# Nanobody design against vitellogenin

The starting design was a 120-residue nanobody (VHH) modeled against vitellogenin from Neoheterodontei, possibly a single domain of it.

Target: MAREFIAVNVWSKGLDQGVGNLFQSSLLNFPLDFTTLVKLSTALASANSSSASKVLELWSELPRYTEYLDRNSSQDIRPVQDDLIWQLTRDKTPYSAGDFRIPSGVYGQLITTGRKGELEVPIIQWEVPYNGWELLKGEIQELLYQVAKGAGMVSPVQIQRVTDVTLFVRAVCRSQPGAAEGLADIVSLLYMVIQR

Starting design: QVQLQESGGGLVQAGGSLRLSCAASGSISSFYQMDWDRQAPGKQRELVATINRSGLIVYADSVKGRFTISRDNAKNTVYLQMNSLKPEDTAVYYCNAKLSINARDIYDYWGQGTQVTVSS

A model of the two together, with the target as the first chain:
């Protein structure tokens, strides 16, 4: 099917070209390109078991927490090597929900070619002490918090994000039942909440 | 419980080289960060070099260009190649490994240290 063709193309040509490059950069920029990352991950994980295993490995090995460098975030970082490597000087709590934190002392790489719309906005990719599944859990918990806080008023963007995440978690659980342990329950709750 | 053992220290003449090793009792691929630190008598412990799980490497300014950190996941060992050694590099060198089990539980494991002495 189309998903199998995409998977063959990505894995045979490598992650430095075409759709493979888009997938790799969206993974390295987690969570800035979240929709692209999740949709590509779902397509690759659904193609066949070999492709699903490669997706799972990439999520476990390389995820970072990436943010645009703005005035607020620049107060809690210091340079440690050239103008390219920075260190977080205070704990960072990117989500309102849960206990997720990026501890003081982690290093990040500054990428000066980042863009936000038409503007060149630097980004920093933090080397976090979590794998991509823990990062994804943080995003899902934050989405649940925002949906619950909205008192039943759910935006089309939120519905789309819940749908995308639900499809991804289901594809992973179908292929590797233990790989997304704990995520399936949270996603099921989130899906039920938006059906109201 | 993870155990770290440093080796390769000793006495060396200024301008010489040493290679330190840090062998881990478990898989080093599970640590998100491994460091070499050093402590000279009467001074505070300072970072020498860091290697992260992604391969990101950081050096202290005082050793940049002279020292090289590397790892061998198959041997569960992290190395510090020290070239162009100076008397100021004299210290006990410690290996540190950082593990996260979840968002809250971050563990530091330290080796016992290995003495490096650089004579003038």
């Amino acid at each position: 099917m189309a998903r199998e063709f995409i998977a063959v193309n990505v894995w045979s040509k490598g992650l430095d070209q075409g759709v493979g490059n888009l997938f790799q950069s969206s993974l390295l920029n987690f969570p800035l390109d979240f929709t692209t990352l999740v949709k590509l991950s779902t397509a690759l994980a659904s193609a066949n078991s070999s492709s699903a295993s490669k997706v799972l490995e990439l999520w476990s090995e390389l995820p970072r927490y990436t943010e645009y460098l703005d005035r607020n975030s620049s107060q809690d970082i210091r340079p440690v090597q050239d103008d390219l490597i920075w260190q977080l000087t205070r704990d960072k709590t990117p989500y309102s929900a849960g206990d997720f934190r990026i501890p003081s002392g982690v290093y990040g790489q500054l990428i000066t070619t980042g863009r936000k719309g038409e503007l060149e906005v630097p980004i920093i990719q933090w080397e976090v002490p979590y794998n991509g599944w823990e990062l994804l859990k943080g995003e899902i918990q934050e989405l649940l918090y925002q949906v619950a806080k909205g008192a039943g008023m759910v935006s089309p963007v939120q519905i789309q994000r819940v749908t995308d995440v639900t499809l991804f978690v289901r594809a992973v659980c179908r292929s590797q039942p233990g790989a997304a342990e704990g995520l399936a329950d949270i996603v099921s709750l989130l899906y039920m909440v938006i059906q109201r | 419980q993870v155990q770290l053992q440093e080796s390769g220290g000793g006495l060396v003449q200024a301008g010489g080289s040493l290679r330190l090793s840090c062998a881990a009792s478990g898989s080093i691929s599970s640590f998100y960060q491994m460091d070499w630190d050093r402590q000279a008598p009467g001074k505070q412990r300072e970072l020498v070099a860091t290697i992260n799980r992604s391969g990101l490497i950081v050096y202290a300014d005082s050793v940049k260009g002279r020292f090289t950190i590397s790892r061998d996941n198959a041997k569960n060992t992290v190395y510090l190649q020290m070239n162009s050694l100076k008397p100021e590099d004299t210290a006990v060198y410690y290996c540190n490994a950082k593990l996260s089990i979840n968002a809250r539980d971050i563990y530091d494991y330290w080796g016992q240290g290995t003495q490096v002495t650089v004579s003038s």

Numbering runs sequentially along each chain, not by an antibody scheme. The structures were computed rather than measured, so every effect on binding is a prediction.

The nanobody's CDR2 lay across target Ile85, Tyr107 and Glu127, its backbone hydrogen bonding to target Gln81. CDR1 touched target Pro129, while CDR3 reached target Asp99, Pro103, Pro129 and Tyr130. Each candidate was made from the working design, the best so far, and compared with it.

## 1. Positions 32, 53 and 106

The replacements were tyrosine 32 to phenylalanine, arginine 53 to threonine and isoleucine 106 to tyrosine. The old residues had, respectively, touched target Pro129, bonded to the target's Tyr130 backbone and touched target Pro103.

Predicted affinity fell sharply, and the candidate was dropped. No reliable placement emerged, though short threonine might have missed the backbone that arginine reached.

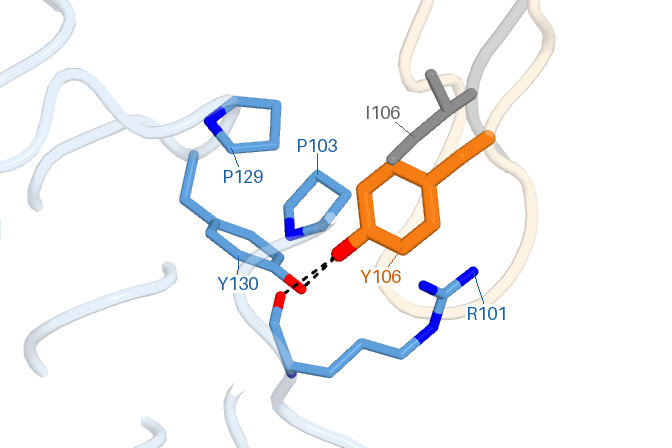
Isoleucine 106 to tyrosine near target Pro103 and Pro129, with the old side chain gray, the new orange and target residues blue. Only one of the repeated predictions is pictured each time, with dashes for its possible hydrogen bonds; some don't hold up in repeat predictions, and the text doesn't count them.

## 2. Positions 32, 57, 102 and 104

This candidate combined tyrosine 32 to phenylalanine, isoleucine 57 to leucine, asparagine 102 to serine and arginine 104 to glycine. On the target, these positions had respectively met Pro129, bonded to Gln81, grazed Tyr130 and Glu134, and formed a salt bridge with Asp99.

It came out about level in the prediction, so the working design stayed. Phe32 contacted target Glu127, Val128 and Pro129, Leu57 kept the backbone bond, and Gly104 bonded to target Tyr130. These contacts may have offset the lost salt bridge.

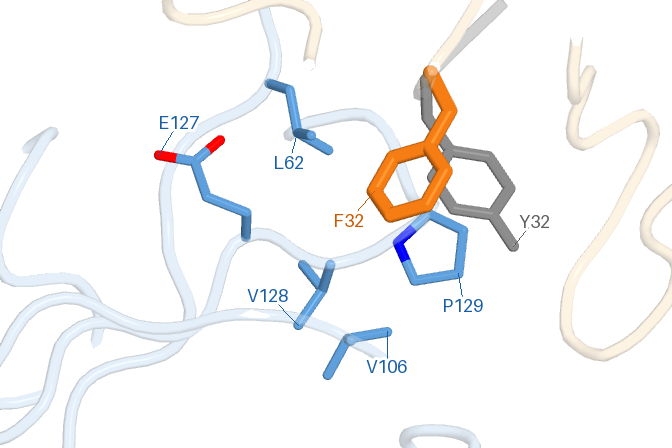
Tyrosine 32 to phenylalanine beside target Glu127, Val128 and Pro129.

## 3. Positions 53, 59 and 100

The replacements were arginine 53 to tyrosine, tyrosine 59 to phenylalanine and serine 100 to glycine. The originals had hydrogen bonded to target Tyr130, Gln81 and Pro129, respectively.

The candidate came out far behind in the prediction and was discarded. Its placement was uncertain, but removing the side chains that bonded to the target's backbone, Arg53 and Ser100, could have contributed.

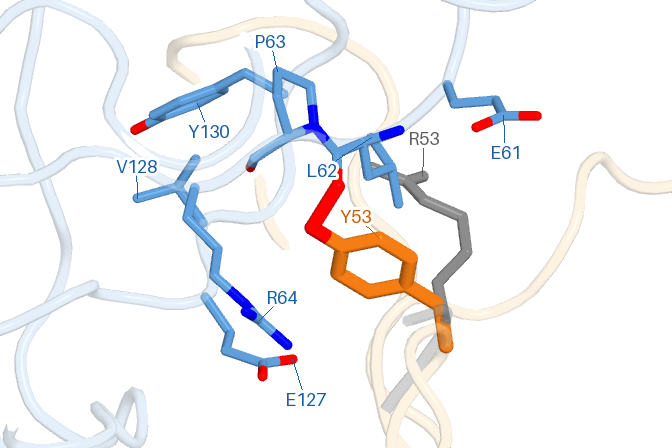
Arginine 53 to tyrosine near target Glu127, Val128 and Tyr130.

## 4. Positions 32, 53 and 104

Here the changes were tyrosine 32 to asparagine, arginine 53 to leucine and arginine 104 to lysine, at positions contacting target Pro129, Tyr130 and Asp99.

A large fall in predicted affinity left the working design unchanged, and no dependable complex was modeled. Lysine preserved the charge, so the lost aromatic ring or Arg53's hydrogen bond seemed likelier causes.

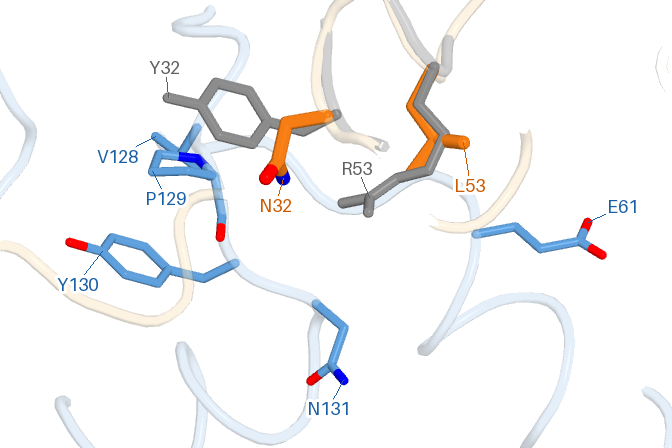
Tyrosine 32 to asparagine and arginine 53 to leucine, overlaid on the earlier pose near target Pro129 and Tyr130.

## 5. Positions 54, 57 and 103

The replacements were serine 54 to arginine, isoleucine 57 to threonine and alanine 103 to tryptophan. Ser54 had hydrogen bonded to target Arg64 and Glu127, while the backbones of Ile57 and Ala103 had bonded to target Gln81 and Tyr130.

The candidate came out ahead in the prediction and became the working design. Trp103 spread over target Asp99, Phe100 and Tyr130 and the helix bearing Glu134, Lys137, Gly138 and Gln141. Arg54 formed a salt bridge with target Glu127 despite the like charge of target Arg64. Thr57 kept its bond, while Ser100 lost its own. The buried ring and new charge pair plausibly helped, though neither was tested alone.

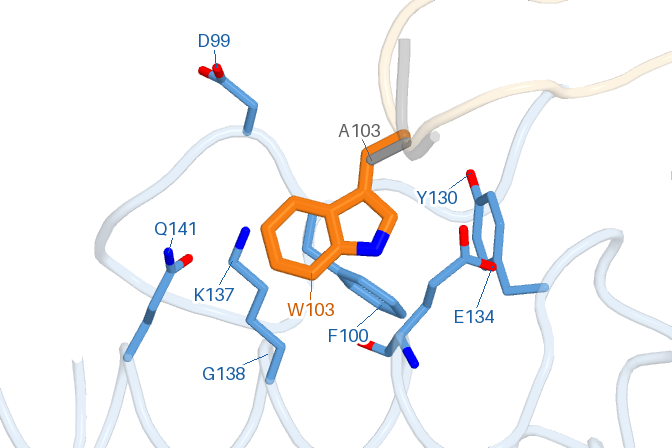
Alanine 103 to tryptophan among target Phe100, Tyr130, Lys137 and Gln141.

## 6. Positions 32, 50 and 104

This candidate carried tyrosine 32 to lysine, threonine 50 to valine and arginine 104 to valine. The old side chains had rested against target Pro129, Tyr107 and Asp99.

Predicted affinity fell steeply, and it was set aside. No trustworthy pose was found, but flexible, charged lysine may have suited the target's proline poorly.

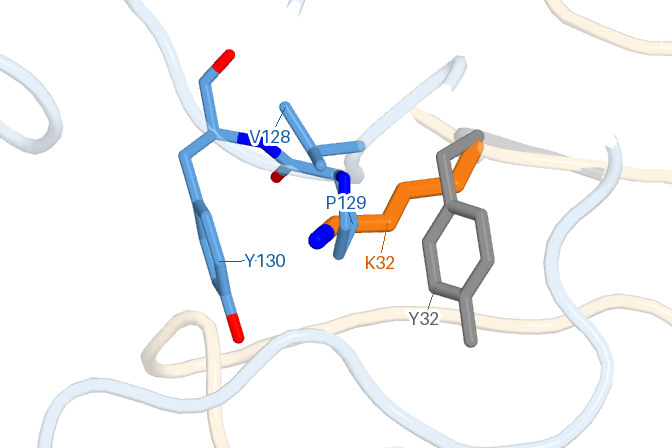
Tyrosine 32 to lysine, overlaid on the earlier pose near target Pro129.

## 7. Positions 54, 56, 58 and 104

The changes were arginine 54 to lysine, leucine 56 to arginine, valine 58 to serine and arginine 104 to tyrosine. The arginines had paired with target Glu127 and Asp99, while Leu56 and Val58 had covered target Ile85, Gln109 and Tyr107.

It finished far behind in the prediction and was not kept. The model could not place it reliably; polar side chains may have suited the target's largely nonpolar strand patch poorly.

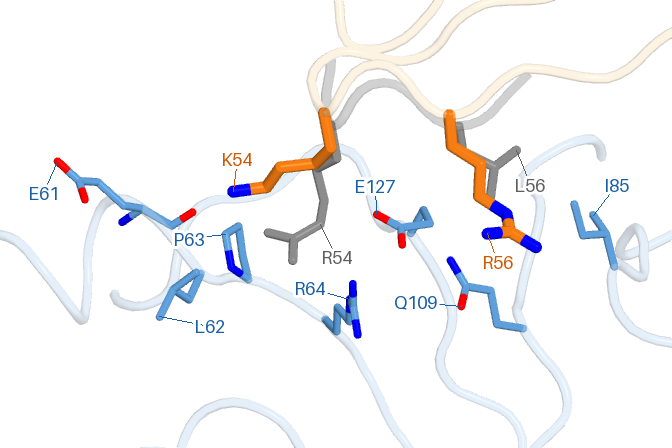
Arginine 54 to lysine and leucine 56 to arginine, overlaid on the earlier pose near target Arg64, Ile85 and Glu127.

## 8. Position 105

The sole replacement was aspartate 105 to threonine, at a CDR3 position with no lasting target contact.

Predicted affinity rose, and threonine was carried forward. Thr105 only brushed target Arg101, and Trp103 stopped resting on target Glu134, so the contacts did not explain the gain. Removing a negative charge may have helped the loop approach a surface bearing target Asp99.

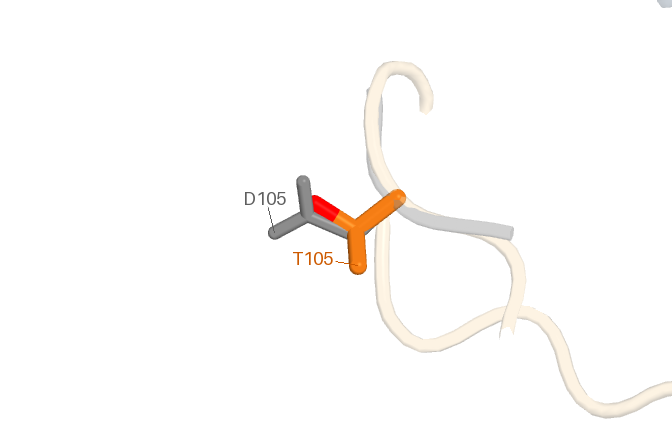
Aspartate 105 to threonine, with no target residue close enough to draw.

## 9. Positions 30, 58 and 106

The candidate combined serine 30 to arginine, valine 58 to isoleucine and isoleucine 106 to leucine. Ser30 had made no regular contact, Val58 had touched target Val80, Ile85 and Tyr107, and Ile106 had touched target Pro103.

It came out behind in the prediction and was dropped. Leu106 and Ser100 gained contacts with target Pro129, but Ile58 lost target Val80, Leu56 left target Ile85, and Trp103 lost backbone bonds to target Arg101 and Tyr130. Small shape changes may have shifted both loops.

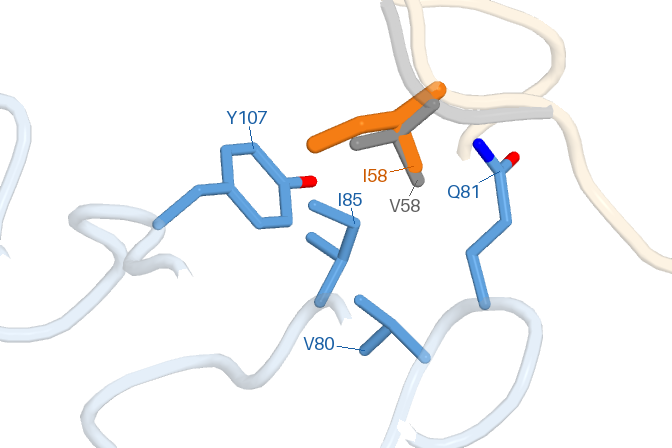
Valine 58 to isoleucine beside target Val80, Ile85 and Tyr107.

## 10. Positions 33, 54 and 57

The replacements were glutamine 33 to aspartate, arginine 54 to aspartate and threonine 57 to isoleucine. Gln33 had touched target Tyr107, Arg54 had bonded to the target's Glu61 backbone, and Thr57 had bonded to target Gln81.

Predicted affinity fell heavily, so the working design stood. The pose was unresolved, but isoleucine had been accommodated earlier, casting suspicion on the new negative charges.

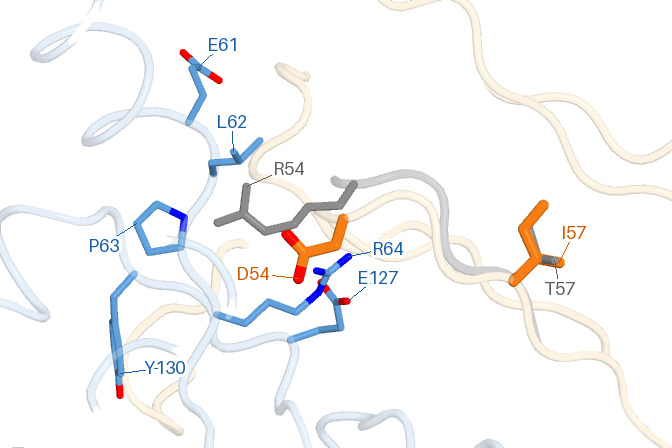
Arginine 54 to aspartate and threonine 57 to isoleucine, overlaid on the earlier pose near target Glu61, Arg64 and Glu127.

## 11. Positions 53, 56, 104 and 105

The changes were arginine 53 to proline, leucine 56 to isoleucine, arginine 104 to glycine and threonine 105 to serine. Arg53 and Thr105 had only grazed the target. Leu56 had covered target Ile85, Gln109 and Glu127, and Arg104 had paired with target Asp99.

The prediction put it far behind, and it was discarded. Ile56 retained only target Glu127, Gly104 bonded to target Glu134, and Trp103 lost target Asp99, Arg101 and Gly138. New CDR3 contacts with target Pro129 apparently could not compensate, and proline may also have distorted CDR2.

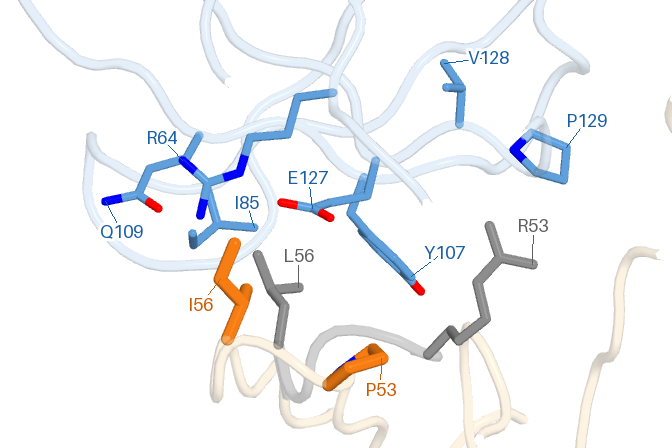
Leucine 56 to isoleucine and arginine 53 to proline near target Ile85, Glu127 and Pro129.

## 12. Positions 52, 54, 56 and 59

This candidate carried asparagine 52 to lysine, arginine 54 to lysine, leucine 56 to aspartate and tyrosine 59 to asparagine. The originals had contacted target Glu127, Glu61, Ile85 and Gln81, respectively.

Predicted affinity fell far, and nothing was retained. No convincing complex emerged, although aspartate between target Ile85 and Glu127 would likely be unfavorable.

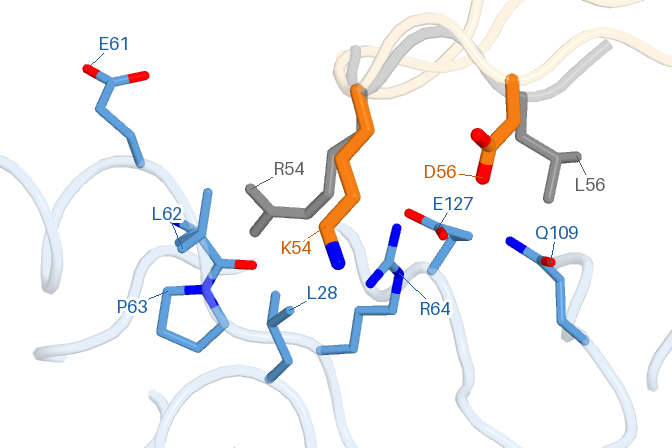
Arginine 54 to lysine and leucine 56 to aspartate, overlaid on the earlier pose near target Arg64, Gln109 and Glu127.

## 13. Positions 32, 50 and 59

The replacements were tyrosine 32 to asparagine, threonine 50 to leucine and tyrosine 59 to phenylalanine, at positions meeting target Pro129, Tyr107 and Gln81.

It came out far behind in the prediction and was dropped. With its placement uncertain, the lost ring at 32 and added bulk at 50 were only possible explanations.

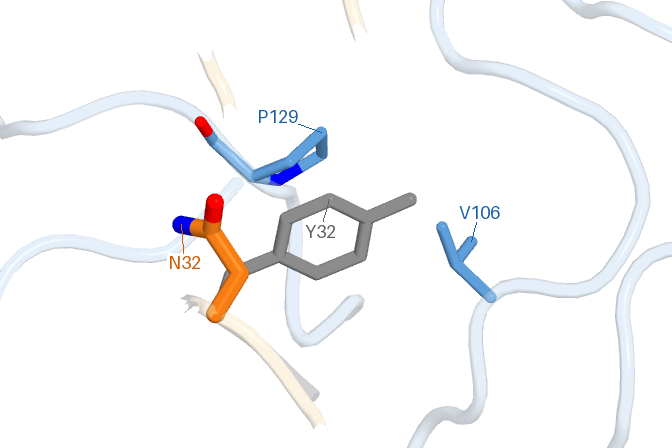
Tyrosine 32 to asparagine near target Val106 and Pro129.

## 14. Positions 30, 52, 99 and 100

The changes were serine 30 to arginine, asparagine 52 to leucine, leucine 99 to lysine and serine 100 to alanine. Ser30 and Leu99 had lacked steady contacts, Asn52 had hydrogen bonded to target Glu127, and Ser100 had touched target Pro129.

Predicted affinity rose, making this the working design. Leu52 lay against target Tyr107 and Glu127, and Ala100 against target Pro129 and Tyr130, while Leu56 lost target Gln109. Arg30 and Lys99 made no lasting contact. Added nonpolar contact may explain the gain, but no replacement was isolated.

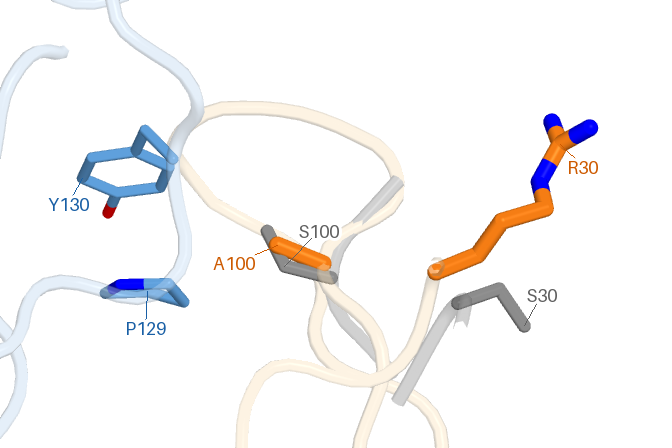
Serine 100 to alanine and serine 30 to arginine, shown with target Pro129 and Tyr130.

## 15. Positions 32, 54 and 58

The candidate combined tyrosine 32 to phenylalanine, arginine 54 to glutamate and valine 58 to leucine. Tyr32 had touched target Pro129, and Val58 target Ile85 and Tyr107. Arg54 had paired with target Glu127 and bonded to the target's backbone at Glu61 and Pro63.

It fell far behind in the prediction and was not kept. Glu54 merely rested on target Arg64, without the salt bridge or backbone bonds, which probably contributed. Leu58 added target Gln81, but Thr50 lost target Tyr107, perhaps through crowding.

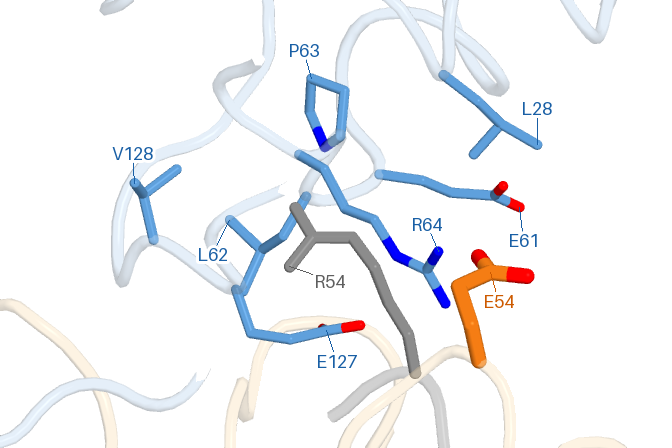
Arginine 54 to glutamate near target Glu61, Pro63, Arg64 and Glu127.

## The final design

Candidate 14 was the best overall, far ahead of the start in the prediction, with a confidently modeled interface. It carried Arg30, Leu52, Arg54, Thr57, Lys99, Ala100, Trp103 and Thr105.

Final design: QVQLQESGGGLVQAGGSLRLSCAASGSISRFYQMDWDRQAPGKQRELVATILRRGLTVYADSVKGRFTISRDNAKNTVYLQMNSLKPEDTAVYYCNAKKAINWRTIYDYWGQGTQVTVSS

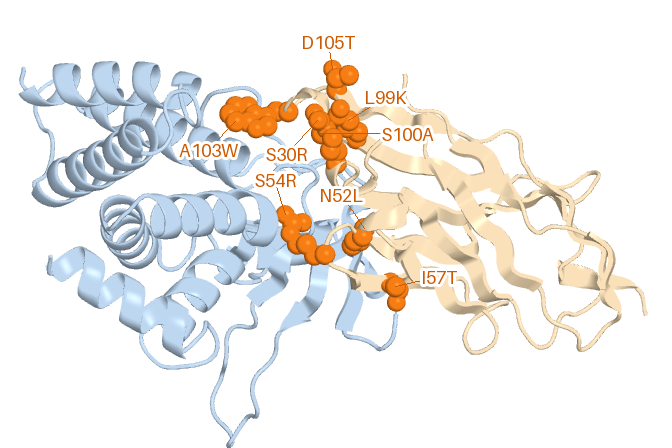
The final complex, with the target pale blue, the binder pale orange and side chains differing from the start as orange spheres.

## What the predictions favor

Most replacements came in groups, so individual preferences remain inferences. In CDR3, the predictions favor tryptophan at 103 between target Tyr130 and the neighboring helix, alanine at 100, isoleucine at 106 and threonine over aspartate at 105. Arg104 pairs with target Asp99, although one candidate lost it without a net predicted cost.

In CDR2, they favor arginine at 54 for target Glu127 and the nearby backbone, with Leu52, Leu56, Val58 and Thr50 covering target Ile85 and Tyr107. Positions 57 and 59 bond to target Gln81 through their backbones. CDR1 appears to need an aromatic ring at 32 against target Pro129.

The changes to avoid are those seen only in candidates predicted to bind worse: replacing Arg53, exchanging Arg54 for lysine or an acid, and putting charge at 56, extra bulk at 50 or 58, or a nonaromatic residue at 32.